Scientist: How does a small helical binder grip a surface where greasy and aromatic side chains lie among charges and exposed loop backbone? That is the problem posed by our target, an ArnR1-like winged helix-turn-helix domain-containing protein from Nitrososphaeraceae.

The target is: MGLFTKEELQRYGEKFLCGLYGQTGGSLDHSANSMEIFFKTISTGAYERPSYGYEATQAILRELESKGFVQTWNLDQEVRITSSGLDKCREICR

The starting minibinder is: HLSKEEKKQQLIQPHINYLKLHIKYHGLSSKAEKLAEEMRKTLEKYETAEEIEEAFKEVMERLFA

Predicted complex (target, then binder):
Amino acid sequence: MGLFTKEELQRYGEKFLCGLYGQTGGSLDHSANSMEIFFKTISTGAYERPSYGYEATQAILRELESKGFVQTWNLDQEVRITSSGLDKCREICR
Amino acid sequence: HLSKEEKKQQLIQPHINYLKLHIKYHGLSSKAEKLAEEMRKTLEKYETAEEIEEAFKEVMERLFA
Repeated sequence: MGLFTKEELQRYGEKFLCGLYGQTGGSLDHSANSMEIFFKTISTGAYERPSYGYEATQAILRELESKGFVQTWNLDQEVRITSSGLDKCREICR
Repeated sequence: HLSKEEKKQQLIQPHINYLKLHIKYHGLSSKAEKLAEEMRKTLEKYETAEEIEEAFKEVMERLFA
């Protein structure tokens, strides 16, 4: 696990969490497609390895889970925001 | 109740789904089904989640590098 620095992981985790919040409307009962949230919120940039988004999404999900902000299902394909994640979004998302 | 083959397809499907999203966001959607079939055929040769993930990375490099 060396895809991101600690600072990058925090920044991307916040972007991902805010995108999830926006797509689900802050609902605790709606799942979103994890990899689609990644593509919509975090640029994949030119010249990244073709599997980068798959690996990046997993790393971001592990970080957000470790902080209690999300739960995942179906081999990381589905993600839902938790009440703690919603509170965090009220702090960091517009 | 899932058969052994159905469980293997569950391990494969996230990689197929990622491939299709990758194609969608890079504007190559006309190739999605063909490339998805190629990926699935390759991944079906393996048995464990670890083998499948490594093969997935190799196929992605071959298709898009």

Colleague: Binder helix 1 runs past target M35, F39 and L75, while helix 3 meets target P50, S51 and E55. Both reach target Y54. All the structures and effects we discuss come from computation, with nothing measured by experiment.

Scientist: Binder N17 hydrogen-bonds to target Q77, Y25 rests on target F39, and H26 and A65 graze target T44 and P50, respectively. Say we engineer in N17S, Y25N, H26I and A65I. Gain, loss, or no real change?

Colleague: A large predicted loss, with no reliable pose. Removing both a hydrogen-bonding amide and an aromatic contact may be responsible, but the four mutations cannot be separated.

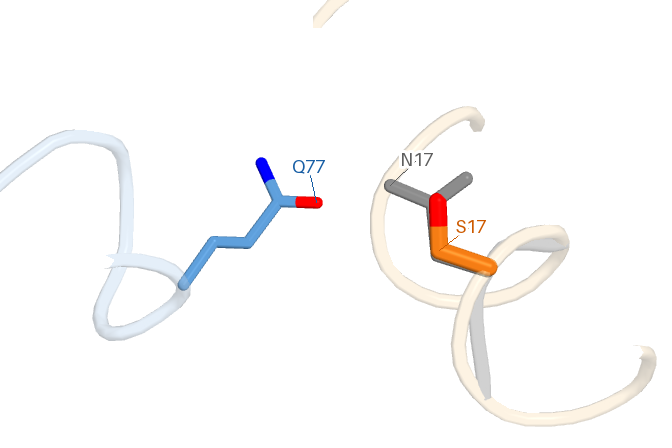
N17S near target Q77, overlaid on the earlier pose, with the old side chain gray, the new one orange and target residues blue. Each close-up shows one of several predicted models, with close polar atoms joined by dashes; only those that persist from model to model count as bonds in the text.

Scientist: Binder L11 brushes target L75, and K57 forms a salt bridge with target E55. I'm curious whether L11Q with K57S is predicted to leave the target bound more firmly.

Colleague: No, far less firmly in the prediction, and the binder's placement becomes uncertain. Serine has neither lysine's charge nor its long carbon chain for packing, which plausibly contributes.

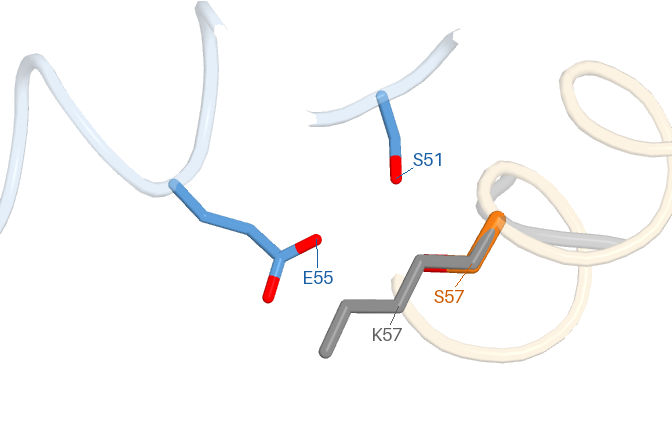
K57S near target S51 and E55, overlaid on the earlier pose.

Scientist: Binder Q10 skims target L75, and E61 lies against target P50. With Q10E and E61R, would the binder be expected to hold on more firmly?

Colleague: No, it is expected to hold much less firmly, and no clear pose emerges. The new arginine might repel the target's nearby R49, though Q10E also changes charge.

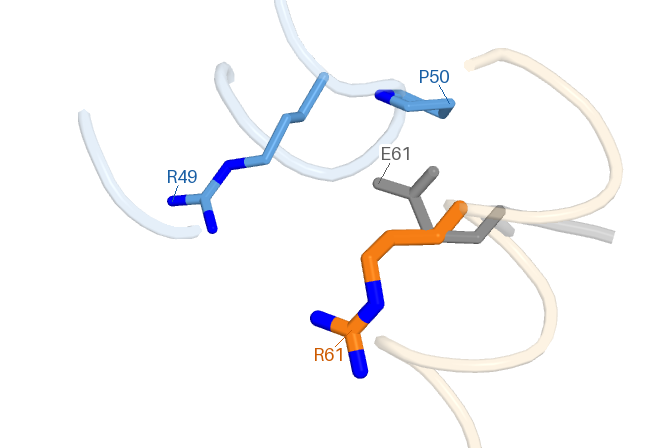
E61R near target R49 and P50, overlaid on the earlier pose.

Scientist: Say what L21Q, K24G and F56M do to the interaction. Binder L21 covers target M35 and F39, K24 pairs with target E36, and F56 meets target S51 and Y54.

Colleague: They loosen the modelled interaction greatly, leaving no dependable pose. Glutamine brings a polar group to a greasy patch, glycine removes a salt bridge and tends to weaken helices, and methionine gives up a ring. Any of these could matter.

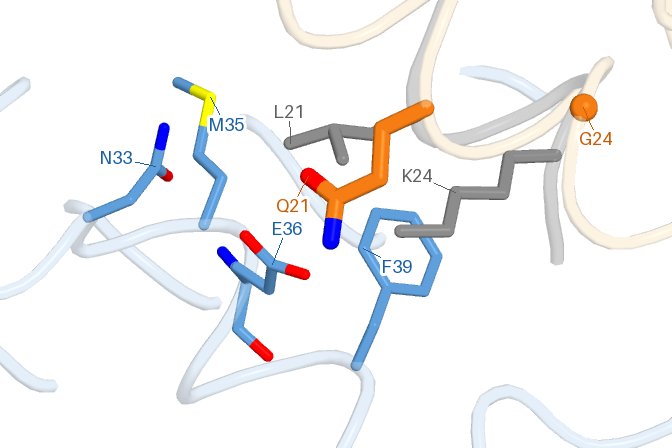
L21Q and K24G near target N33, M35, E36 and F39, overlaid on the earlier pose.

Scientist: Is this binder improved by K24E, K57R and A65Q? The lysines pair with target E36 and E55, and the alanine just reaches target P50.

Colleague: It appears not; predicted binding worsens sharply, and the pose is unresolved. K57R keeps its charge, so the likelier suspect is K24E, which would set an acid against target E36.

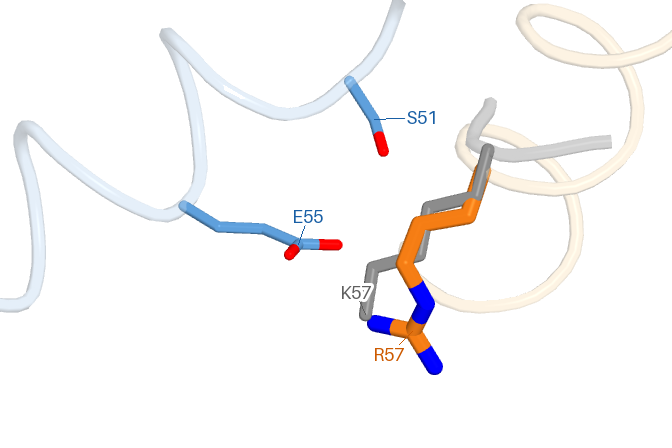
K57R beside target S51 and E55.

Scientist: Say we put L11I, H22Y and Y25F into the starting binder. L11 grazes target L75, H22 touches target P50 and hydrogen-bonds to its backbone, and Y25 leans on target F39. Gain, loss, or no real change?

Colleague: A predicted gain, making this the best design so far. Binder Y22 gives up that hydrogen bond but spans target F39 and P50, F25 reaches target F39 and K40, and I11 remains peripheral. Binder H15 also gains a hydrogen bond to target Y54. Broader aromatic packing may explain the benefit, though no mutation is isolated.

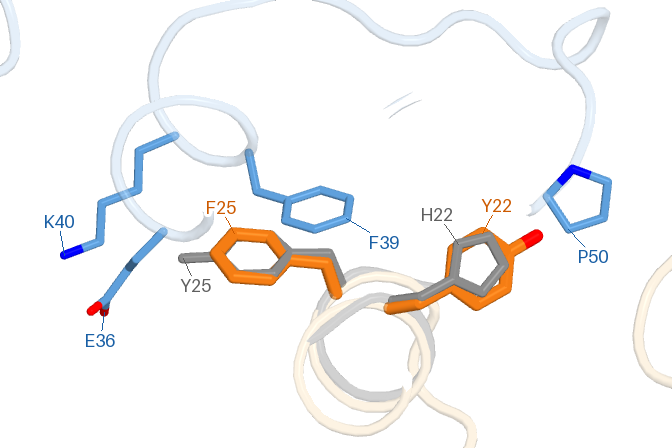
Y25F and H22Y beside target E36, F39, K40 and P50.

Scientist: Building on that, I'm curious whether Y22W, F56E, K57Q and E61V are expected to leave the target bound more firmly. Binder Y22 spans target F39 and P50, F56 meets target Y54, K57 pairs with target E55, and E61 skims target R49 and P50.

Colleague: No, far less firmly by prediction, without a trustworthy pose. Tryptophan may crowd its site, while helix 3 loses both a ring and a salt bridge.

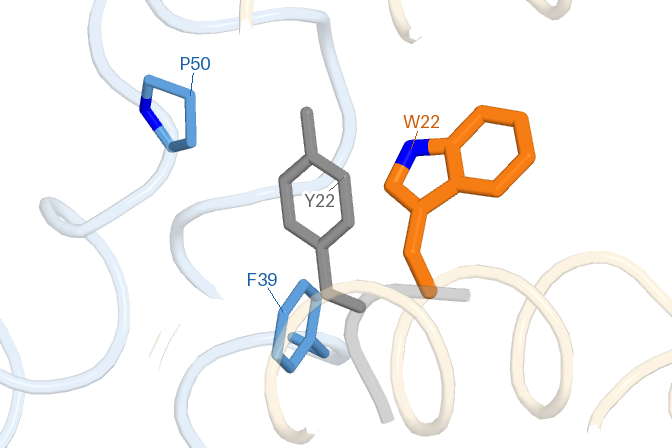
Y22W beside target F39 and P50.

Scientist: Binder Y18 nestles among target M35, F39, S51, G53 and Y54, hydrogen-bonding to the backbone of P50 and G53. Binder F56 meets target Y54, M60 covers target P50 and S51, and F64 shares that proline. Would Y18L, F56L, M60L and F64N give a firmer predicted hold?

Colleague: No, the computed hold is much weaker, and no pose is convincing. Three aromatic rings disappear together, and leucine cannot make tyrosine's side-chain hydrogen bonds, so the middle of the interface probably loses its fit.

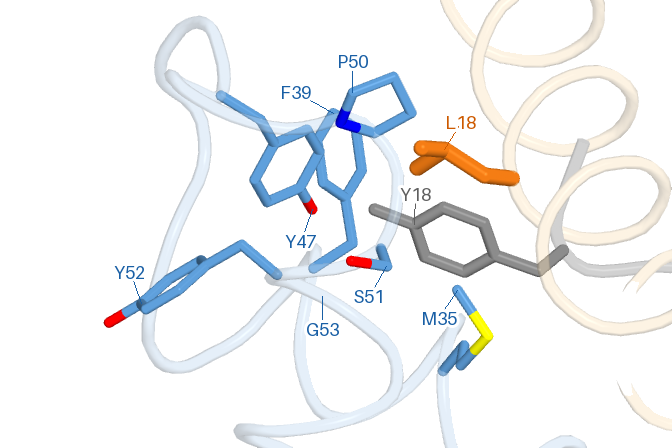
Y18L among target M35, F39, Y47, P50, S51, Y52 and G53.

Scientist: Say what P14I, L21V, K57I and E61D do. Binder P14 sits against target Y54, L75 and Q77, L21 covers target M35 and F39, K57 pairs with target E55, and E61 skims target R49 and P50.

Colleague: They tighten the predicted interaction greatly, and all four carry forward. Binder I14 contacts target N74, L75 and Q77, with a backbone hydrogen bond to Q77. Binder V21 adds target E36, I57 trades the salt bridge for packing against target Y54, and D61 meets target R49 while hydrogen-bonding to the side chain and backbone of target S51. Binder Y18 now bonds to the backbone of target L75 and D76. Replacing proline may let helix 1 settle differently, and the shorter acid may fit the target loop better, but the credit belongs to the set.

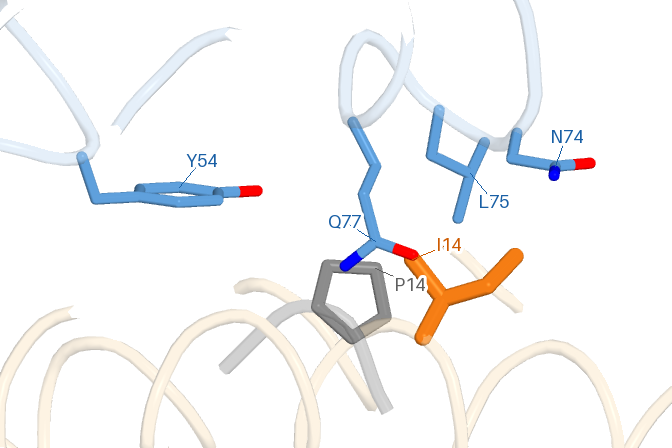
P14I beside target Y54, N74, L75 and Q77.

Scientist: Is this binder improved by E53Y, F56M and D61F? Its E53 hydrogen-bonds to target Y54, F56 lies against that ring, and D61 holds target R49 and S51.

Colleague: It appears not; modelled binding worsens greatly. Binder Y53 touches target Y54 and hydrogen-bonds to target E55, but M56 only grazes target S51, and F61 rests on target P50. The new packing probably fails to repay the aspartate's lost hydrogen bonds.

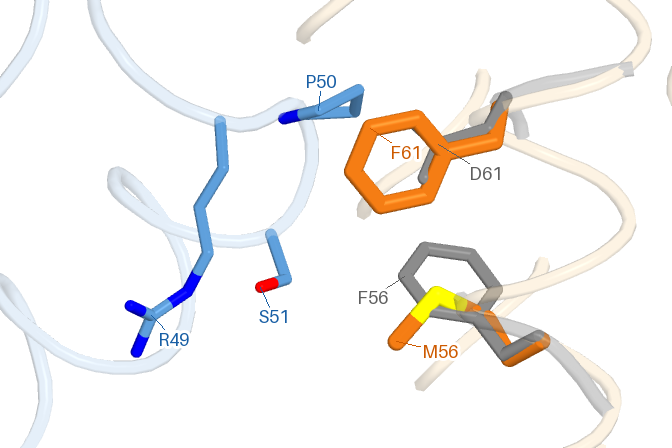
D61F and F56M near target R49, P50 and S51, with the old binder overlaid on the new pose.

Scientist: Say we engineer I52L and E53R into the best design so far. Binder I52 has no lasting target contact, while E53 bonds to target Y54. Gain, loss, or no real change?

Colleague: A computed gain, and both mutations stay. Binder L52 remains off the interface, while R53 hydrogen-bonds to target Y54 and Q58, and I57 adds contact with target S51 and E55. Arginine's reach and the removal of an acid near target E55 may help, though L52 could contribute indirectly.

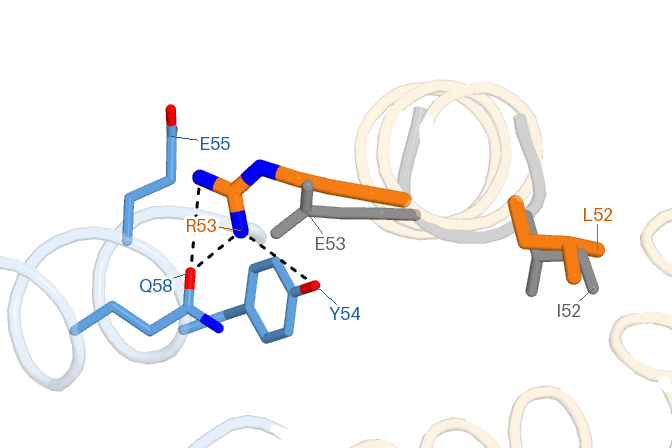
E53R and I52L with target Y54, E55 and Q58.

Scientist: Binder I11 now packs against target L75, Y22 against target P50, and M60 against target P50 and S51. I'm curious whether I11K, Y22L and M60Q are predicted to leave the target bound more firmly.

Colleague: No, this variant is predicted to bind far less firmly and cannot be placed reliably. Two greasy side chains turn polar and a ring disappears, probably leaving target L75 and P50 poorly covered.

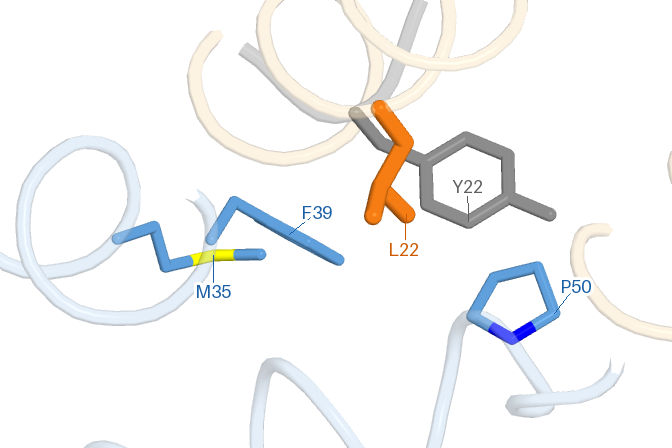
Y22L beside target M35, F39 and P50.

Scientist: Binder F25 lies across target E36, F39 and K40. Binder D61 now makes a salt bridge with target R49 alongside its bonds to target S51. Would F25L and D61V give a firmer modelled hold?

Colleague: No, a much weaker one is expected, with no settled pose. Valine cannot supply those polar bonds, and leucine may cover less than the ring does.

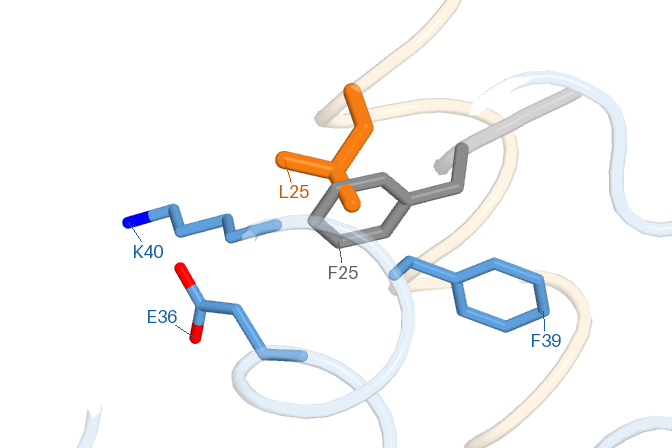
F25L beside target E36, F39 and K40.

Scientist: Say what I14V and D61S do. Binder I14 contacts target N74, L75 and Q77, and D61 holds target R49 and S51.

Colleague: They loosen the modelled interaction greatly. Binder V14 keeps only target L75, and S61 merely brushes target P50. Binder N17 picks up target Q77 as binder Y18 releases it. Both replacements may simply be too short, and serine also lacks the charge.

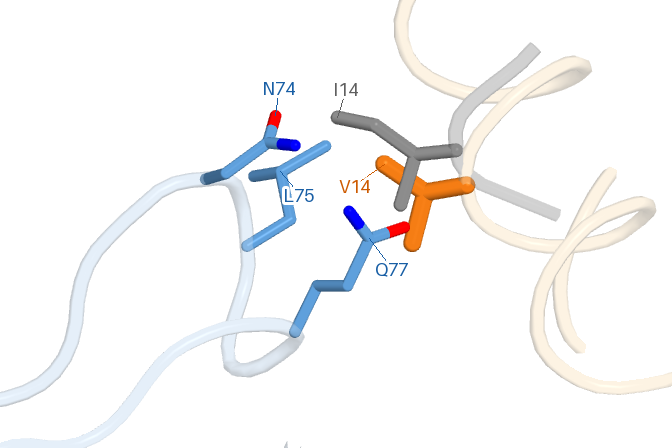
I14V beside target N74, L75 and Q77.

Scientist: Is the binder improved by V21L and D61W? Its V21 touches target M35, E36 and F39, while D61 bonds to target R49 and S51.

Colleague: It appears not; predicted binding falls steeply. Binder L21 keeps the same partners, whereas W61 lies against target R49 and P50 without the polar bonds. Binder I14 also loses its bond to target Q77. That suggests D61W is the main cost, although leucine's bulk could shift helix 1.

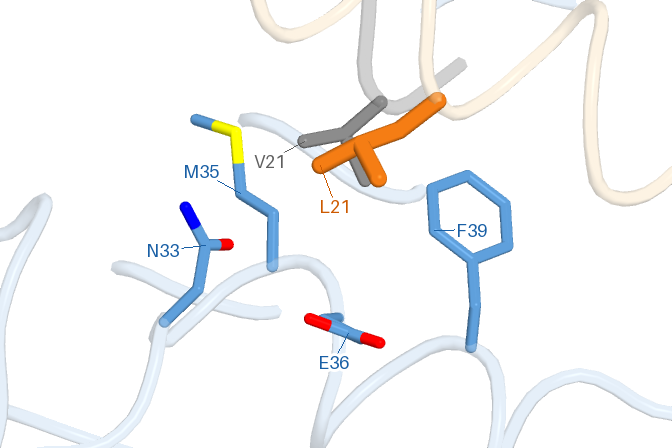
V21L beside target N33, M35, E36 and F39.

Scientist: Say we engineer in I14T and F56S, where binder I14 meets target N74, L75 and Q77, and F56 meets target Y54. Gain, loss, or no real change?

Colleague: A predicted loss. Binder T14 hydrogen-bonds to target Y54 and still touches target L75 and Q77, but loses target N74 and the backbone bond to Q77. Binder S56 makes no consistent contact. Reduced hydrophobic packing probably outweighs the new bond.

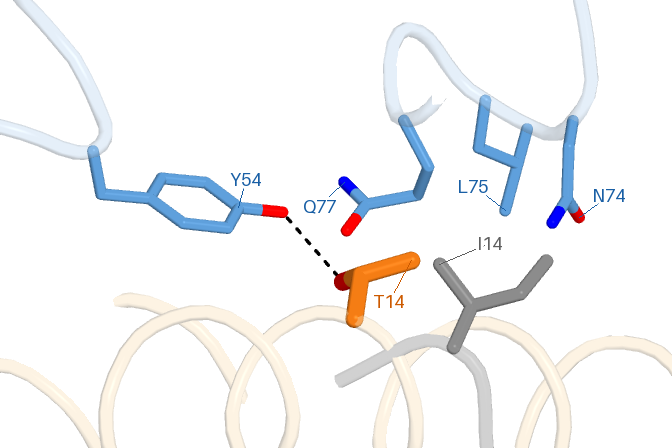
I14T beside target Y54, N74, L75 and Q77.

Scientist: Which design is best overall?

Colleague: The one carrying L11I, P14I, L21V, H22Y, Y25F, I52L, E53R, K57I and E61D. Its predicted binding is far better than the starting design's, and its interface is modelled with confidence.

Its sequence is: HLSKEEKKQQIIQIHINYLKVYIKFHGLSSKAEKLAEEMRKTLEKYETAEELREAFIEVMDRLFA

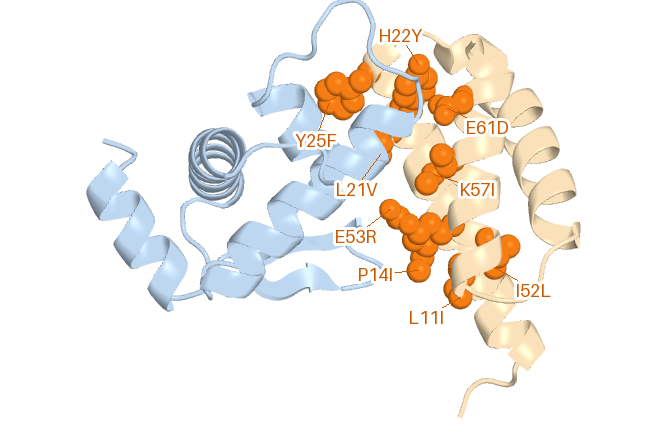
The whole final complex, with the target pale blue, the binder pale orange and side chains that differ from the start as orange spheres.

Scientist: What does this target want from a binder?

Colleague: On binder helix 1, the predictions favor branched hydrophobic residues at 11 and 14 against target L75, and a tyrosine at 18 bonding to the backbone of target L75 through Q77. They also favor a compact greasy residue at 21 against target M35 and F39, aromatics at 22 and 25 over target P50 and F39, and lysine at 24 facing target E36.

On helix 3, they favor arginine at 53 reaching target Y54 and Q58, hydrophobic residues at 56, 57, 60 and 64 covering target Y54 and P50, and aspartate at 61 for target R49 and S51. Every variant replacing that aspartate fares far worse, as does a set that puts an acid at 24. Stripping rings from the interface or making its greasy contacts polar is also disfavored. Because the mutations always come in groups, each single-position preference remains an inference.